# Substitutions in a minibinder against a Ruegeria arenilitoris EF-hand protein

The target was an EF-hand domain-containing protein from Ruegeria arenilitoris.

Target sequence: MAFGKDGPLIKRSIKELLEKAGLEDDGLLDESEFIKILMHASAQRFGMAIELFFGATGIAKKYESQRLSIEHFAEGYYERMNCDDALNPFLSHDWRSIDTTIAMDRHIKESRQIRRRPRQS

Starting binder sequence: SAPREAVRLLASPMGLSPADIERLIDDLARGGPDFDPRRAAPRYGVSEDVREPNPDVHRTIRRAYLFFAAQ

All structures and outcomes below were computed by a predictive model, and none was confirmed by experiment.

## Arg38 to Glu and Pro53 to Ser

The first mutant combined Arg38 to Glu, in helix 3 of the binder, with Pro53 to Ser, in helix 4, and predicted affinity increased. Position 38 made no lasting contact with the target in either form, while position 53 kept its backbone hydrogen bond to target Arg45. Next door, binder Glu52 lost its contacts with target Phe46 and Gly47. These changes did not explain the gain, and neither substitution could be credited alone. The double mutant became the running best.

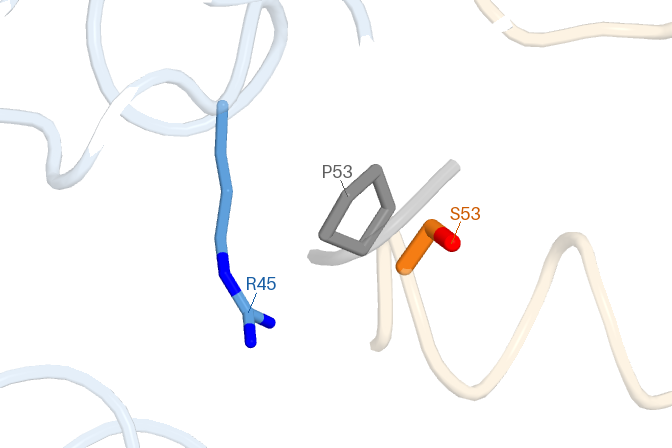
Pro53 to Ser beside target Arg45, with the old side chain in gray, the new one in orange and the target residue in blue. Throughout, dashed lines are the polar contacts of just the one model drawn; the text follows the consensus of the predictions, so the two can differ.

## Phe68 to Gln

Phe68 to Gln, in helix 5, ranked worse than the running best and was dropped. The phenyl ring had rested against target Leu17, Lys20 and Ala21. Glutamine still reached the first two and added a hydrogen bond to the Leu17 backbone, but it gave up Ala21, and binder Leu9 lost touch with target Leu17. New contacts from binder Asn54, Phe67 and Gln71 did not make up the difference. A polar amide was probably a poorer cover for this largely nonpolar patch than an aromatic ring.

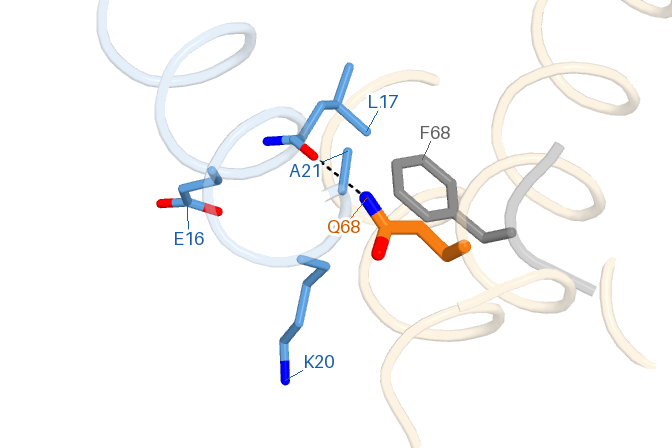
Phe68 to Gln among target Glu16, Leu17, Lys20 and Ala21.

## Glu5 to Asp

In helix 1, Glu5 to Asp left predicted affinity about the same. Glutamate had formed a salt bridge with target Lys20, whereas aspartate, shorter by one methylene group, only grazed it. The bridge therefore seemed to contribute little, as is common for ion pairs that compete with water. Glu5 stayed.

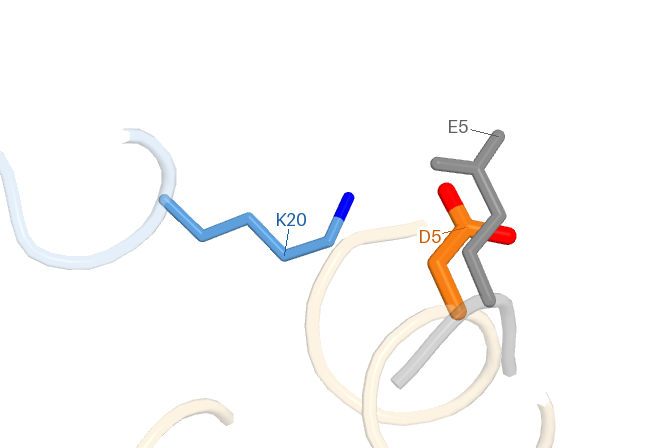
Glu5 to Asp next to target Lys20.

## Phe67 to Tyr

The calculation was indifferent to Phe67 to Tyr in helix 5. Both rings lay against target Ala21 and Phe54, and tyrosine also reached Thr57. Elsewhere, binder Ser53 lost its hydrogen bond to target Arg45, and binder Pro55 its contact with target Arg112. The site apparently had room for a hydroxyl group without any net benefit from it, so the running best kept Phe67.

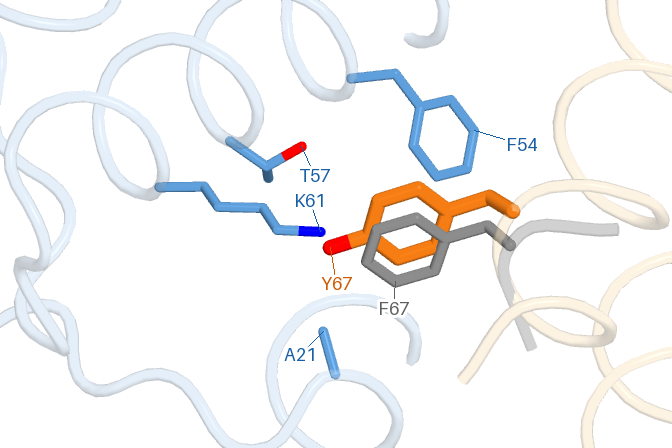
Phe67 to Tyr with target Ala21, Phe54, Thr57 and Lys61.

## Arg51 to Val

Arg51 to Val, in helix 4, ranked about level with the running best and was not adopted. Either side chain merely brushed target Arg112. Removing a positive charge near another can relieve repulsion, but this marginal contact probably left little to relieve.

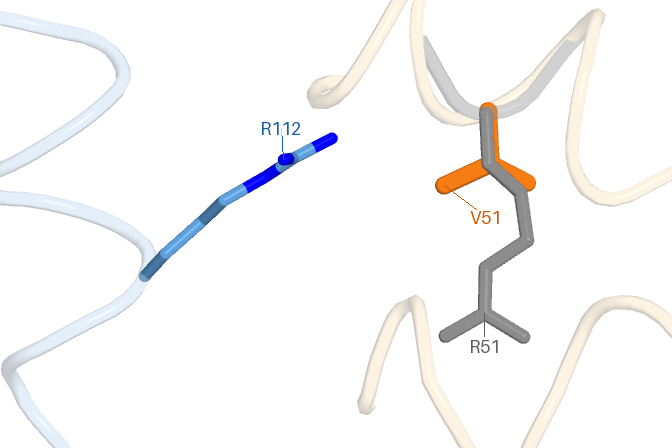
Arg51 to Val near target Arg112.

## Gly45 to Pro

Gly45 to Pro, in a binder loop, was favored by the calculation and entered the running best. Neither residue held a contact with the target, but binder Asn54 gained hydrogen bonds to the backbone of target Phe46 and Gly47. Proline restricts a backbone that glycine leaves flexible, so it may have helped position the following segment for those bonds.

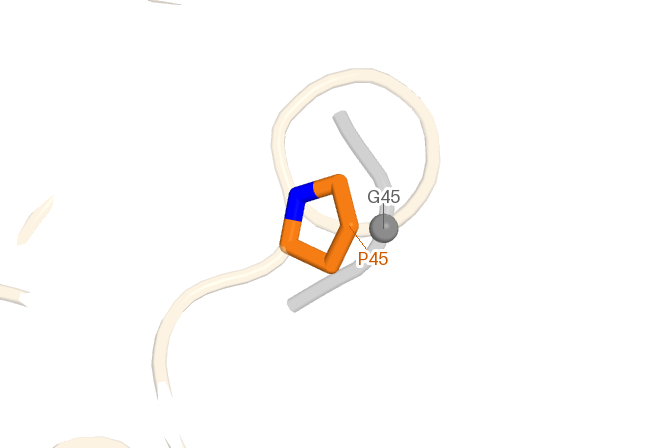
Gly45 to Pro, with no target residue close enough to be drawn.

## Asp56 to Ala

With the loop substitution Asp56 to Ala, the model judged the design more likely to bind. Aspartate had formed a salt bridge with target Arg115, while alanine found no regular partner, and the hydrogen bond from binder Ser53 to target Arg45 also disappeared. However, binder Arg59 no longer sat close to target Arg115. Relief of that repulsion may have outweighed the losses in this particular design. Ala56 was carried forward.

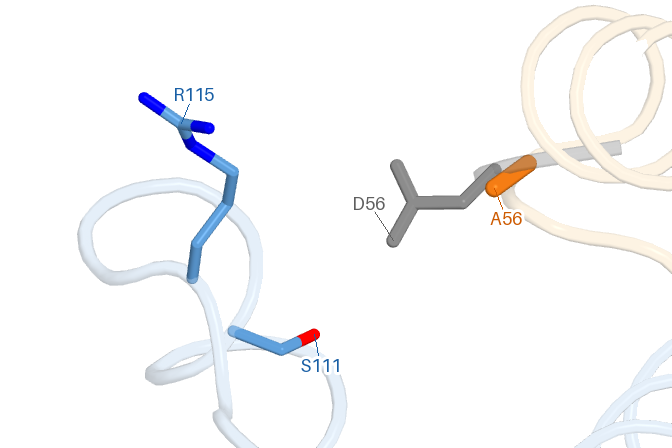
Asp56 to Ala beside target Ser111 and Arg115.

## Leu10 to Ala

Predicted affinity decreased sharply with Leu10 to Ala in helix 1. Leucine had nestled against target Phe46 and Ile50, but the methyl group of alanine scarcely reached Phe46. Binder Leu9 and Pro13 also lost their respective contacts with target Ser13 and Phe3. The truncation probably left a gap in a hydrophobic part of the interface, and Leu10 was retained.

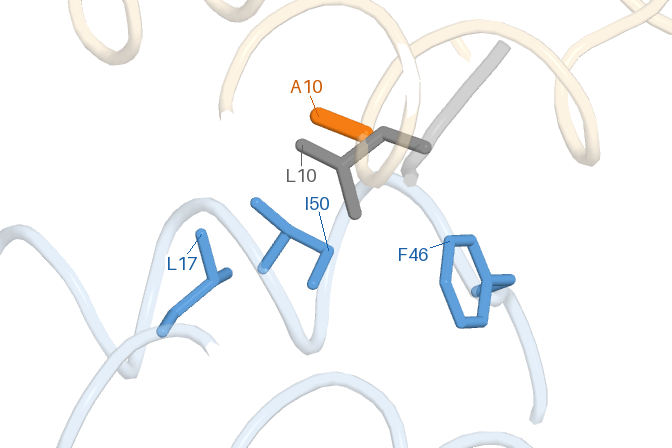
Leu10 to Ala facing target Leu17, Phe46 and Ile50.

## Ala6 to Phe

Ala6 to Phe, also in helix 1, ranked far worse and was discarded. Alanine had been in light contact with target Leu17 and Lys20. The model could not place the mutant reliably on the target, so there were no new contacts to interpret. One plausible reading was that the large ring did not fit where the two helices approached each other.

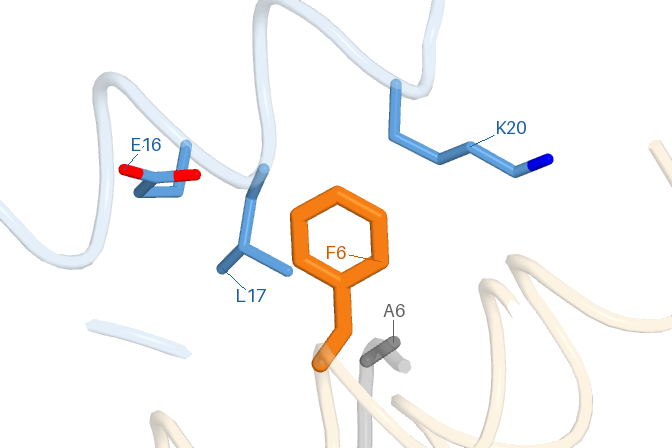
Ala6 to Phe with target Glu16, Leu17 and Lys20.

## Pro55 to Arg

The loop substitution Pro55 to Arg was disfavored by the calculation. Proline had made a nonpolar contact with target Ile108. Arginine gave this up and brought a positive charge close to target Arg112. Lost packing, repulsion and a looser loop could each have contributed, and the running best kept Pro55.

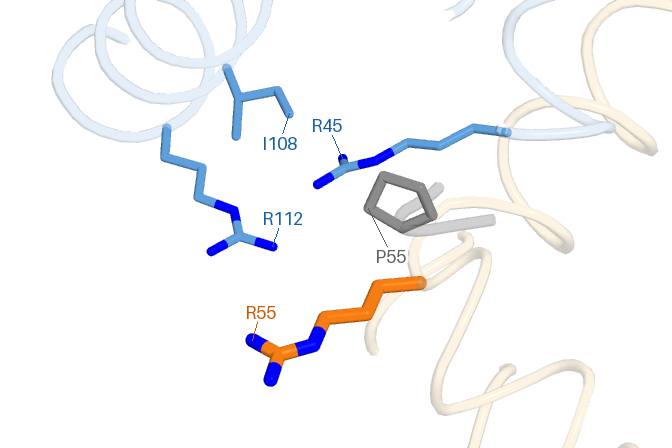
Pro55 to Arg among target Arg45, Ile108 and Arg112.

## Ala11 to Gly

Ala11 to Gly, in helix 1, increased predicted affinity and was carried forward. Neither residue engaged the target consistently, and the only change at the interface was that binder Pro13 lost contact with target Phe3. Glycine usually destabilizes a helix, and the contacts offered no explanation for this result.

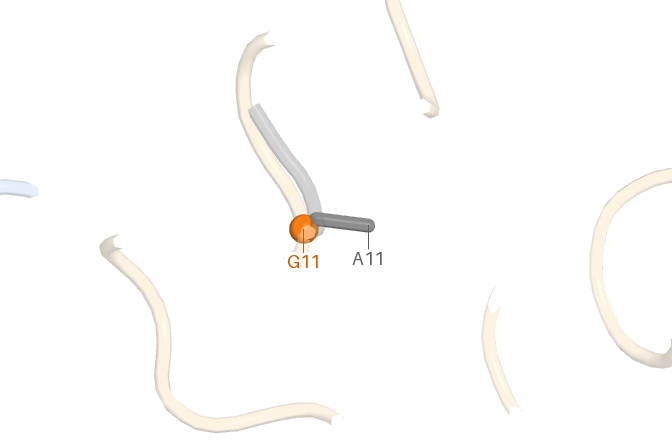
Ala11 to Gly, with no target residue near enough to show.

## Tyr44 to Phe and Ala56 to Asp

Two loop substitutions, Tyr44 to Phe and Ala56 to Asp, together ranked better, and both joined the running best. Position 44 had no persistent target contact before or after. The restored Asp56 only skimmed target Ser111, and neither its earlier salt bridge nor the close approach of binder Arg59 to target Arg115 returned. The backbone of binder Glu52 gained a hydrogen bond to target Arg45, and that of binder Ser53 bonded to the backbone of target Phe46, although binder Arg51 now lay near the like charge of target Arg112.

The added backbone bonds may have accounted for the gain, but the two substitutions could not be separated. Since removing Asp56 had earlier been favored, this position showed no consistent preference.

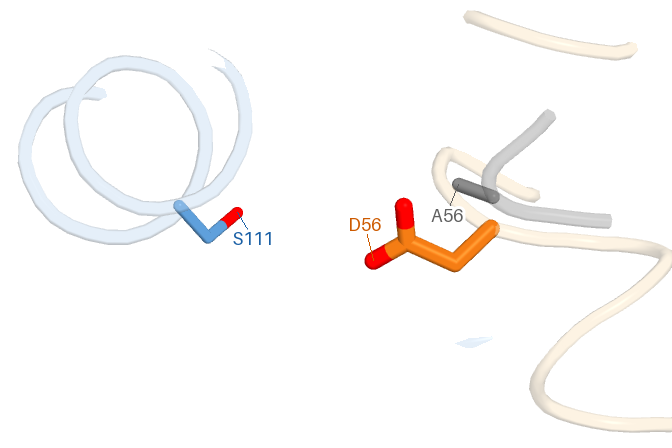
Ala56 to Asp next to target Ser111.

## Asp49 to Glu

Asp49 to Glu, in helix 4, made no appreciable difference to predicted affinity. The charge was conserved and neither side chain settled against the target. Binder Arg59 gained a contact with target Arg115 without evident benefit, and Asp49 remained.

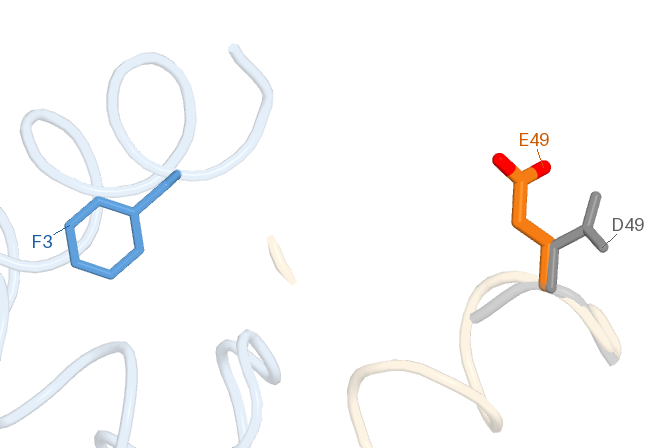
Asp49 to Glu with target Phe3.

## Pro13 to Leu and Gln71 to Ile

A mutant pairing Pro13 to Leu, in the loop after helix 1, with Gln71 to Ile, at the C terminus, was much less likely to bind according to the model. Leu13 kept the contact with target Phe46 and added one with target Leu9, while the binder's own Leu9 lost target Ser13. Ile71 touched target Ala21 but lacked the amide with which glutamine could bond to that residue's backbone. The cost may have come from losing that hydrogen bond, the rigidity of proline, or both. Neither substitution was kept.

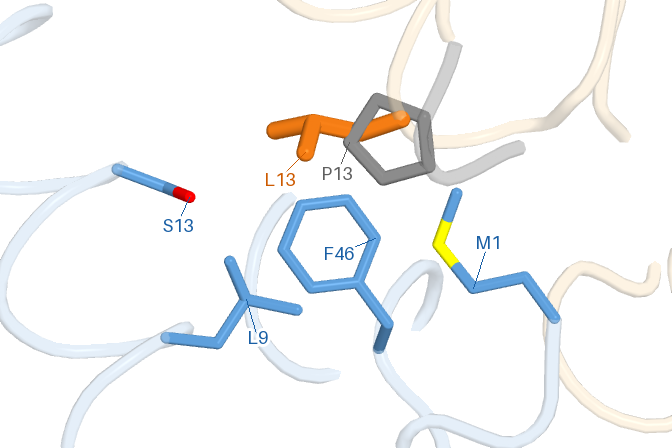
Pro13 to Leu among target Met1, Leu9, Ser13 and Phe46.

## Glu52 to Ala and Arg59 to Lys

Together, Glu52 to Ala in helix 4 and Arg59 to Lys in helix 5 were expected to hurt binding, and the running best stood. Alanine preserved the backbone hydrogen bond to target Arg45 but lost the salt bridge to it. At position 59, either basic residue made only glancing contact with target Glu51. The missing bridge was the likelier cause, although no single mutant tested this.

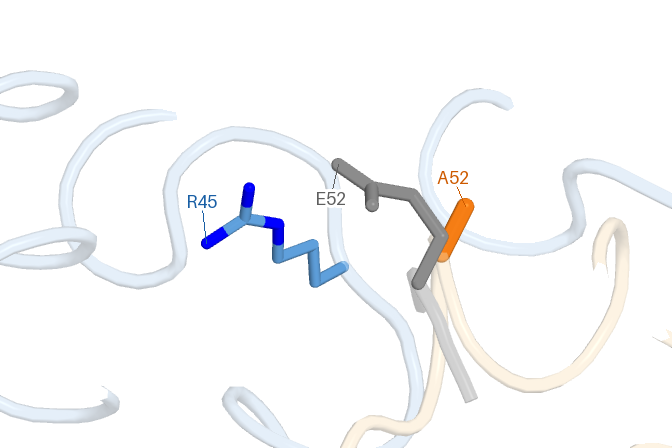
Glu52 to Ala beside target Arg45.

## Phe68 to Asp

Phe68 to Asp, in helix 5, was strongly disfavored by the calculation and was not adopted. The ring's packing against target Leu17, Lys20, Ala21 and Phe54 gave way to a salt bridge with Lys20. The binder shifted on the target, its Phe67 picking up target Leu17 and Phe53 while its Ser53 and Asn54 lost their hydrogen bonds to target Gly47. Taken with the glutamine mutant, this suggested that a new polar bond could not replace the nonpolar surface of the ring.

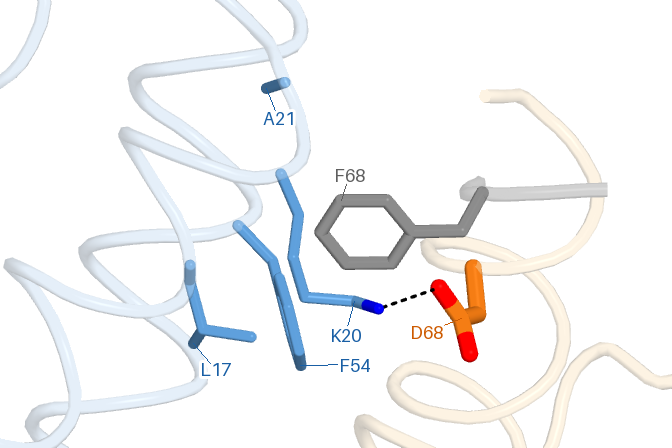
Phe68 to Asp facing target Leu17, Lys20, Ala21 and Phe54.

## The final design and what the target favored

The best design overall carried Ala11 to Gly, Arg38 to Glu, Tyr44 to Phe, Gly45 to Pro and Pro53 to Ser, with position 56 back at its original aspartate. It ranked far better than the start, and its interface was predicted with confidence.

Final binder sequence: SAPREAVRLLGSPMGLSPADIERLIDDLARGGPDFDPERAAPRFPVSEDVRESNPDVHRTIRRAYLFFAAQ

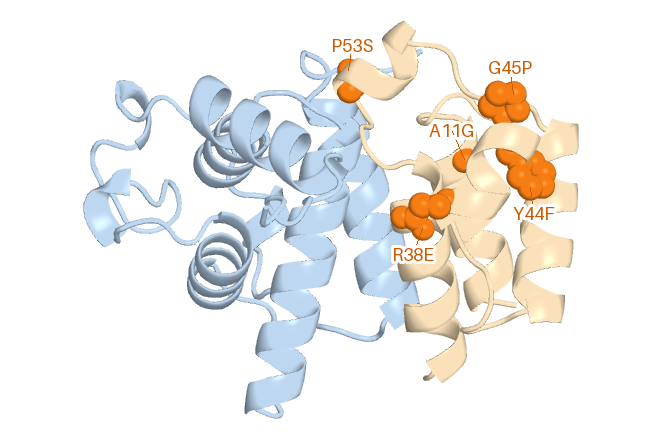
The whole final complex, with the target in pale blue, the binder in pale orange and the side chains that differ from the start as orange spheres.

The predictions favored large nonpolar binder side chains on the target's hydrophobic surface, most clearly Leu10 against target Leu17, Phe46 and Ile50, and Phe68 against target Leu17, Lys20, Ala21 and Phe54. Binder position 67 accepted either phenylalanine or tyrosine. Binder Thr60 and Arg63 supplied polar partners for target Glu51, but were never varied.

Along binder residues 52 to 55, the favored arrangement had an acidic residue at 52 facing target Arg45, hydrogen bonds from Ser53 and Asn54 to the target backbone around Gly47, and proline at 55 against target Met48 and Ile108. The retained substitutions lay away from the target or contacted it through the backbone, so their predicted benefit was probably indirect.

The predictions argued against shrinking binder Leu10, placing a bulky ring at position 6, putting a polar or charged residue at 68, and bringing a positive charge to 55 near target Arg112. They also favored leaving binder Pro13 and Gln71 in place over exchanging both for branched hydrophobic residues.